The target was a RelE family toxin from a type II toxin-antitoxin system of Desulfovibrionaceae. The site lay mainly along a helical face that mixes hydrophobic and charged side chains, next to a short strand. The binder was a nanobody, numbered here sequentially along its chain rather than by an antibody scheme.

Target sequence: MAARHWKVRFSNKAAKQAGKLPQHIRDSLLTLATDMELSGPMQPSWRNFSKMRNKRGEYYHCHLNGGKPRYVAVWTVADNTVRIIEVIYAGSHENADYRRLD

Starting nanobody: QVQLQESGGGLVQPGGSLRLSCAASGFTISTYYLRWYRQAPGEEREFVAFISDTGSSINYADSVKGRFTISRDNGKNTLYLQMNSLKPEDTAVYFCVAQTFYRRSSWGQGTQVTVSS

Co-folded model of the target and the binder:
Amino acid sequence: MAARHWKVRFSNKAAKQAGKLPQHIRDSLLTLATDMELSGPMQPSWRNFSKMRNKRGEYYHCHLNGGKPRYVAVWTVADNTVRIIEVIYAGSHENADYRRLD
Amino acid sequence: QVQLQESGGGLVQPGGSLRLSCAASGFTISTYYLRWYRQAPGEEREFVAFISDTGSSINYADSVKGRFTISRDNGKNTLYLQMNSLKPEDTAVYFCVAQTFYRRSSWGQGTQVTVSS
């Protein structure tokens, strides 16, 4: 137990969205969450990973699958000092408005 | 207290088998997604196997497919990893992980598996 881990949580909205995802997408999302716990918010090995910035700060996204419909996850660093990542969206790419996430 | 405790590790010859157990206490695994990870000396932790909360979805790392089997017994509140045809490359500390979308994940302390002639 020497490695420092990030804490990953889901916002209430993202947790509810996750419950509605197809099983294989939920599996991918939990894999992503574990990868973030182990290595932090930068996940370049994930499909279409990008780090972006809006008025509220930095946010990150990747695709959870390669097929259709396309699903994405969006996360932020909620607290860099205690290493908390928050997943704020987990749903279809078509309905994602992560550029305006509140 | 919420805890996961791995057991069943040990020293085994190449080609041998081991069965790891991960007993949960302080919570019920029935609604949790469960995983095994491993860490060899000087390496980062790597994914080994996954089983969904219902058991309907199971995935393995390519390096262990066909040799390892993950399973869960909700009645005994325990996760298992059956490891067959073990290779020296499987030598590592094995950790279990329990996850939900509503709480932080829980990690066990690990159990050592050593495959050596």

Every structure and every effect on binding described here was computed, not measured. Each variant was compared with its parent, the best design up to that point.

The R35I/F50K/S56T variant was predicted to bind far less tightly than the starting parent. In the parent, the binder's R35 in CDR1 hydrogen-bonded to the target's T31 and L30 backbone, while in CDR2, F50 lay against target D27 and S56 grazed target Q23. Isoleucine cannot make arginine's hydrogen bonds, which may have mattered, but the variant had no reliable pose to inspect.

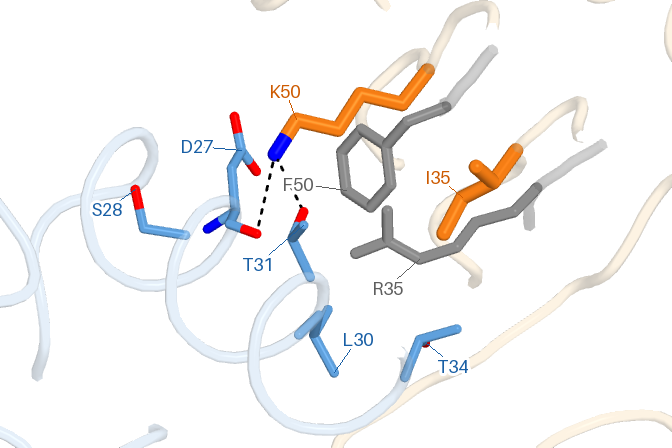
R35I and F50K near target D27, L30 and T31, with old side chains in gray, new ones in orange and target residues in blue. Here and below, any dashes link polar atoms that lie close in one sampled model; the description keeps to bonds found in a majority of the models.

For S56I/S57E/S105N, we'd expect much weaker binding than the parent's. The binder's S57 had hydrogen-bonded to target D27, and S105 in CDR3 to target E37. No dependable complex emerged. Glutamate at 57 would bring a negative charge close to D27, a plausible source of repulsion.

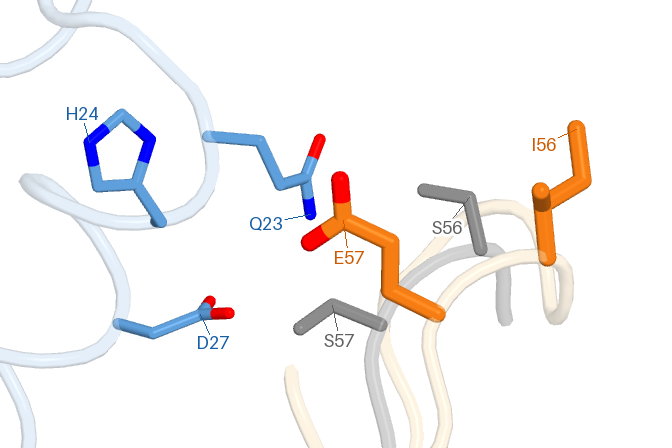
S57E and S56I beside target Q23, H24 and D27.

N59S/Q99N/Y102D was dropped, with far worse predicted binding and an uncertain pose. The binder's N59 had only brushed target D27, but in CDR3, Q99 hydrogen-bonded to target T34 and the L30 backbone, and Y102 rested on target A15. Asparagine has less reach than glutamine, and aspartate is a poor partner for alanine's methyl group, so either could have contributed.

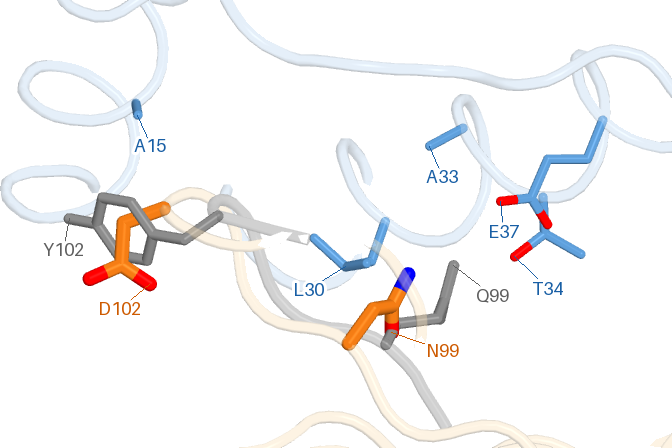
Q99N and Y102D with target A15, L30 and T34.

S52F/S57T/F101L made the modelled binder much less sticky, leaving its placement unresolved. The binder's F101 had nestled among target F10, A15, A18, R26, L29 and L30, a largely hydrophobic pocket that leucine might fill less well. The variant also added bulk at S52, near target Q23 and D27, and a branch at the hydrogen-bonding S57, so the cause could not be isolated.

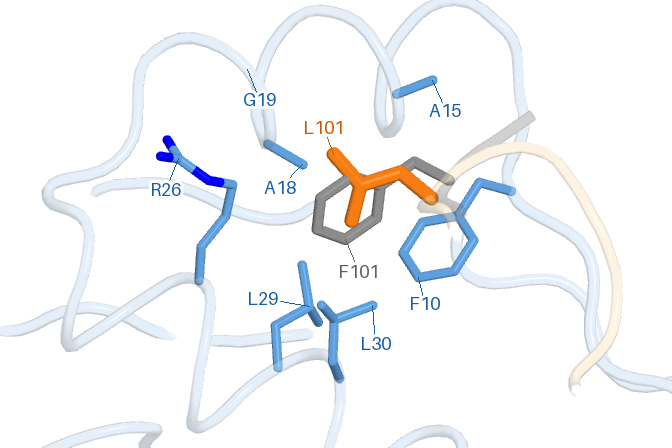
F101L among target F10, A15, A18, R26, L29 and L30.

The T31D/T100S/R104E variant was predicted to bind far more tightly and became the parent. The binder's R104 had pressed its positive charge against target K7, whereas the new glutamate made only light contact there. Neither D31 nor S100 of the binder touched the target steadily. Relief of charge repulsion was the likeliest explanation, although all three substitutions arrived together.

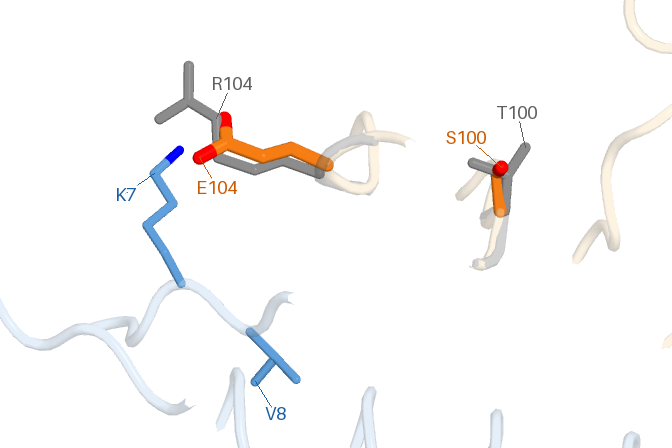
R104E and T100S with target K7 and V8.

For S57T/Y102E/S105A, we'd expect binding to be far weaker than the new parent's. The binder's S57 had touched target Q23 and hydrogen-bonded to D27. The other substitutions removed the ring lying on target A15 and the hydroxyl bonded to target E37. With no trustworthy pose, these possible costs could not be separated.

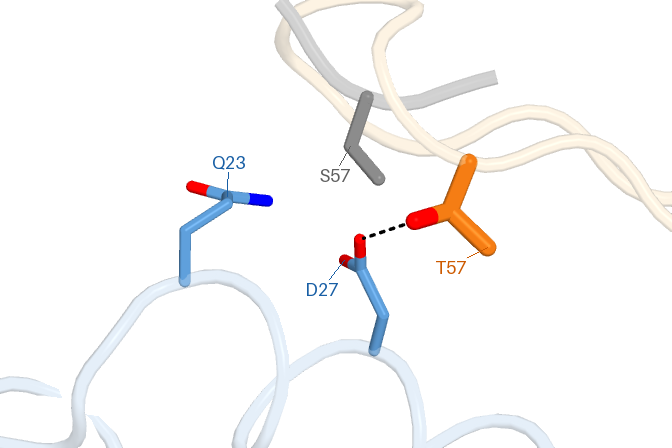
S57T beside target Q23 and D27.

Y33H/S56R/Q99T was dropped, since its predicted binding was much worse and no convincing complex formed. The binder's Y33 in CDR1 had hydrogen-bonded to target R26 while covering L30. Histidine at 33 and threonine at 99 are both shorter than the residues they replaced, and may have left L30 poorly covered. Position 56 had little contact to lose.

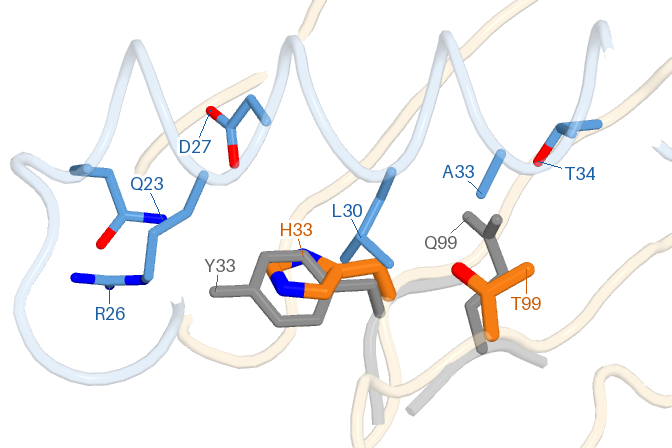
Y33H and Q99T around target R26, L30 and T34.

F50H/R103Y/S105F rendered the binder stickier in the prediction, and all three substitutions were carried forward. The binder's H50 still lay against target D27 but added a hydrogen bond that phenylalanine could not make. F105 gave up serine's bond to target E37 and instead spread across F10, L30, A33 and E37. The binder's E104 also settled against target K7, while position 103 remained without steady contact. Both the new hydrogen bond and the extra buried surface could have helped.

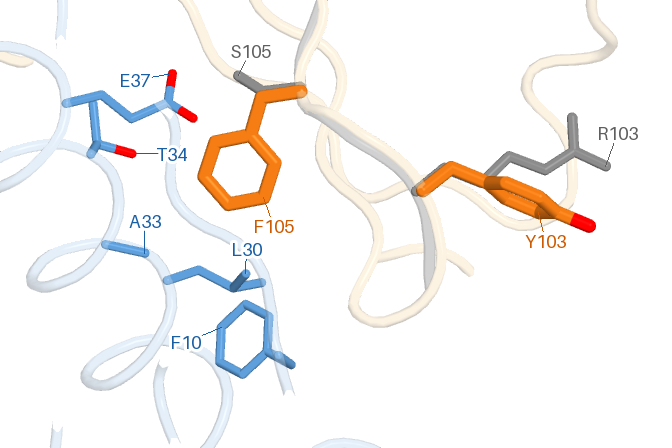
S105F and R103Y with target F10, L30, A33 and E37.

The S52Q/S57H/S100R variant was predicted to bind far less tightly than this parent and could not be placed reliably. The binder's S52 had skimmed target Q23, S57 had bonded to D27, and S100 had skimmed F10. Replacing three small serines with larger residues may have crowded the interface.

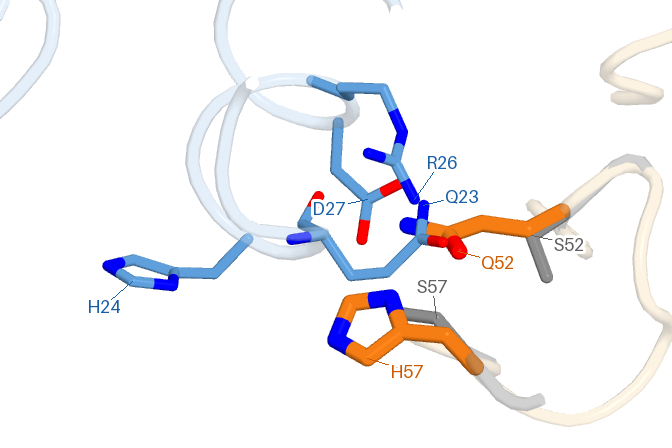
S57H and S52Q near target Q23 and D27, with the variant laid onto the parent's pose.

For S52N/N59Y/E104K, we'd expect much weaker binding. In the parent, the binder's E104 formed a salt bridge with target K7, while S52 and N59 made only marginal contacts. Lysine at 104 would turn that attraction into repulsion, consistent with the earlier gain when arginine was replaced, though no credible pose was available to confirm it.

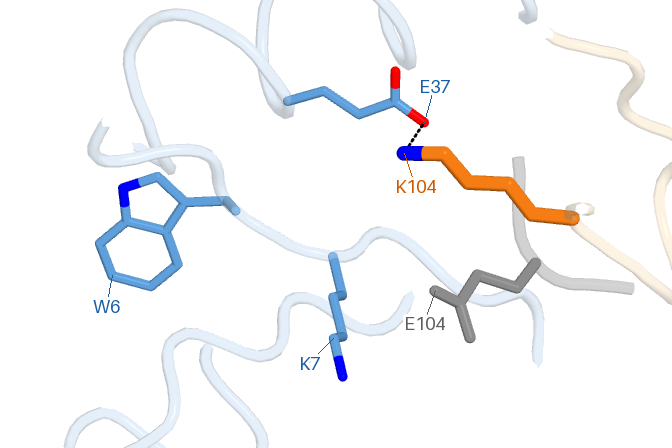
E104K with target W6, K7 and E37.

Y33R/F101W/F105L was dropped for far worse predicted binding, without a settled pose. All three of these binder positions had held aromatic rings against target L30. Arginine at 33 would face the like-charged target R26, tryptophan might be too large for the pocket around F101, and leucine offers less surface than F105 did.

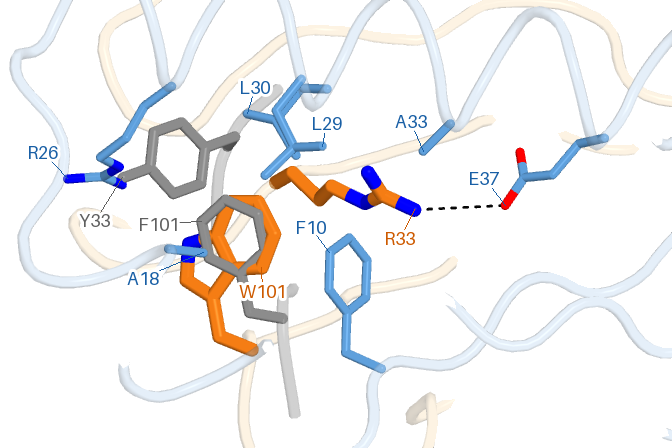
F101W and Y33R among target F10, A18, R26, L29 and L30.

S52Y/E104Y/F105L left the modelled binder much less sticky. The binder's Y104 lay along target K7, V8 and R9 but could not form the salt bridge. L105 touched only target E37, losing F10, L30 and A33, and Y52 found no steady partner. Elsewhere, binder S56 gained a hydrogen bond to target Q23, while framework R45 left target L38. The new contacts apparently did not make up for the lost charge pair and hydrophobic cover.

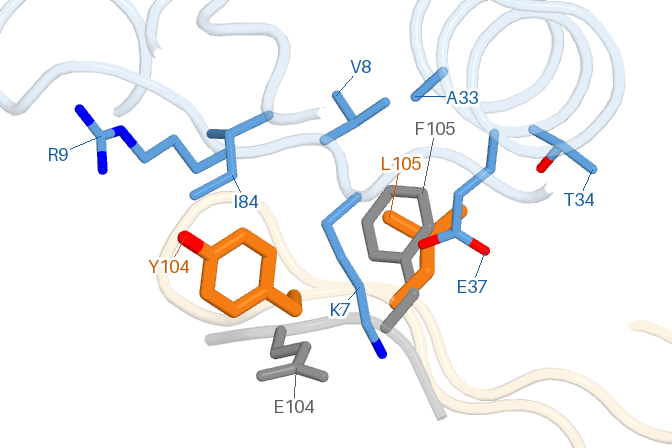
F105L and E104Y with target K7, V8, R9, A33 and E37.

The T54S/Y102E/F105S variant was predicted to bind less tightly than the parent. Serine at binder position 105 recovered its hydrogen bond to target E37 but gave up the ring's broad packing. E102 lost contact with target A15, and position 54 in CDR2 had no steady contact either way. One hydrogen bond seemed a poor trade for two aromatic contacts.

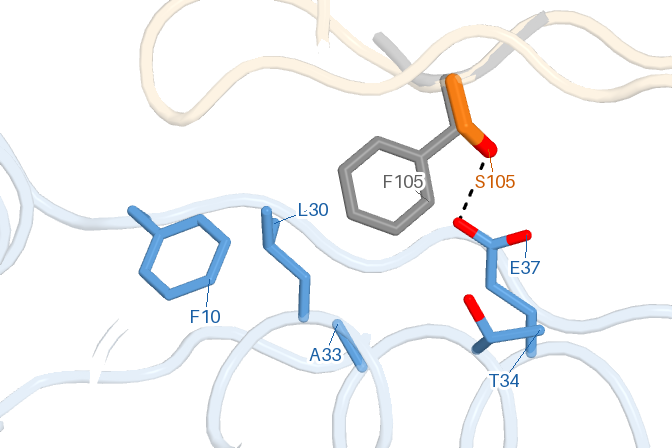
F105S facing target F10, L30, A33 and E37.

For R35G/S52V/Y102L, we'd expect weaker binding. Glycine removed the binder's R35 hydrogen bonds, which in this parent went to target T31 and the D27 backbone, along with its packing on L30. V52 gained contact with target Q23, but L102 scarcely reached A15. The binder's H50 also lost D27 and S57 lost Q23, suggesting that the changes loosened neighboring contacts too.

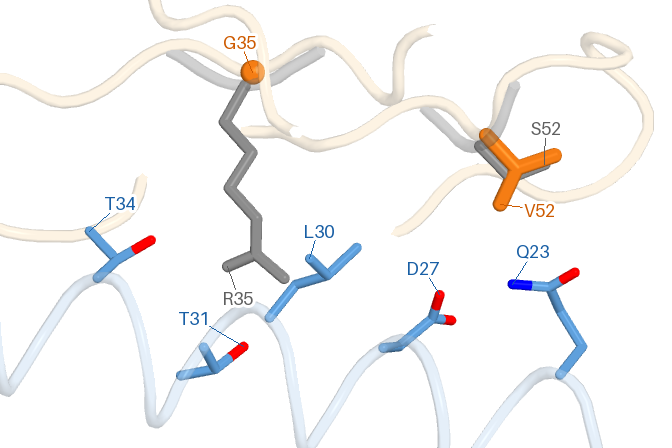
R35G and S52V near target Q23, D27, L30 and T31.

H50F/S100R/Y103R was dropped, with much worse predicted binding and no dependable pose. Phenylalanine at binder position 50 could not hydrogen-bond to target D27, and R103 returned to a position without steady contact. Both had been present in earlier parents that kept their poses, so suspicion fell on S100R, a large, charged residue near target F10 that had appeared in another poor variant. It was never tested alone.

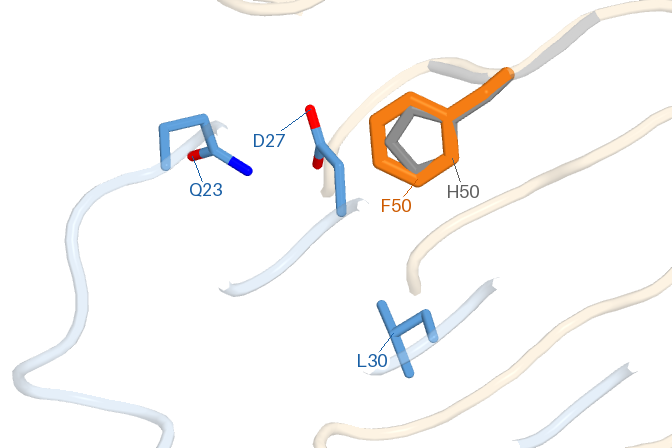
H50F near target Q23, D27 and L30, with the variant laid onto the parent's pose.

Y32F/S56D/Q99L made the binder stickier in the prediction and became the parent. The binder's L99 exchanged glutamine's hydrogen bonds for packing on target L30 and T34, while framework Y37 gained a hydrogen bond to T34 and F105 shifted from L30 to T34. The binder's S57 lost its bond to target D27, and R35 no longer packed on target T31. Neither F32 nor D56 made steady contact. Leucine may have suited this spot by supplying nonpolar surface that asparagine and threonine could not, though its contribution was not isolated.

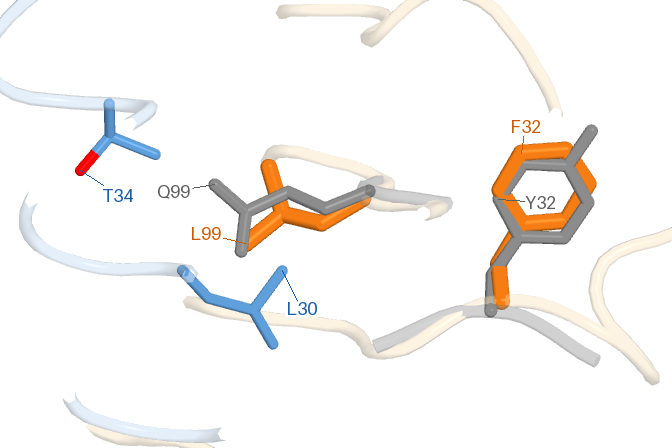
Q99L and Y32F with target L30 and T34.

That variant was the best overall, with a confidently modelled interface and far stronger predicted binding than the start. It carried the binder substitutions T31D, Y32F, F50H, S56D, Q99L, T100S, R103Y, R104E and S105F.

Final nanobody: QVQLQESGGGLVQPGGSLRLSCAASGFTISDFYLRWYRQAPGEEREFVAHISDTGDSINYADSVKGRFTISRDNGKNTLYLQMNSLKPEDTAVYFCVALSFYYEFSWGQGTQVTVSS

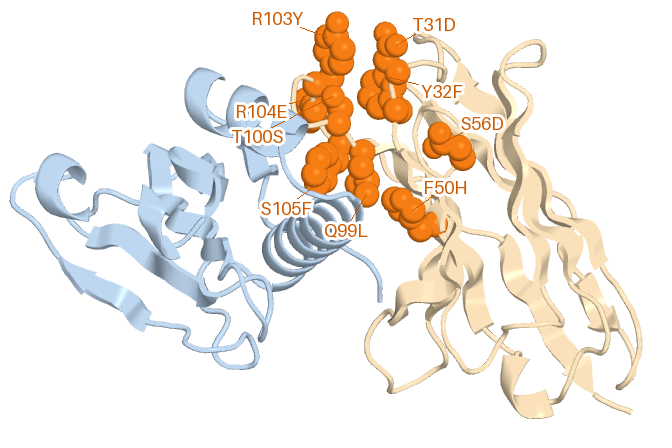
The final complex, with the target in pale blue, the binder in pale orange and side chains that differ from the start as orange spheres.

For this target, the predictions favored a hydrophobic center supplied by CDR3: phenylalanine at binder position 101 in the pocket around target F10, A18 and L29, phenylalanine at 105 over A33 and T34, leucine at 99 against L30, and tyrosine at 102 on A15. Around it they favored matched polar partners, with an acid at binder position 104 for target K7, histidine at 50 for D27, tyrosine at 33 for R26 and arginine at 35 for T31. The framework completed the interface, with Y37 bonded to target T34, R45 against L38 and W107 bonded to E37.

The predictions disfavored variants with a positive charge facing target K7, a replacement for any of the binder's rings at 33, 101, 102 or 105, or more bulk at its serines 52, 57 and 100. Because substitutions always came in groups, these preferences are inferences about individual positions, and they remain untested by experiment.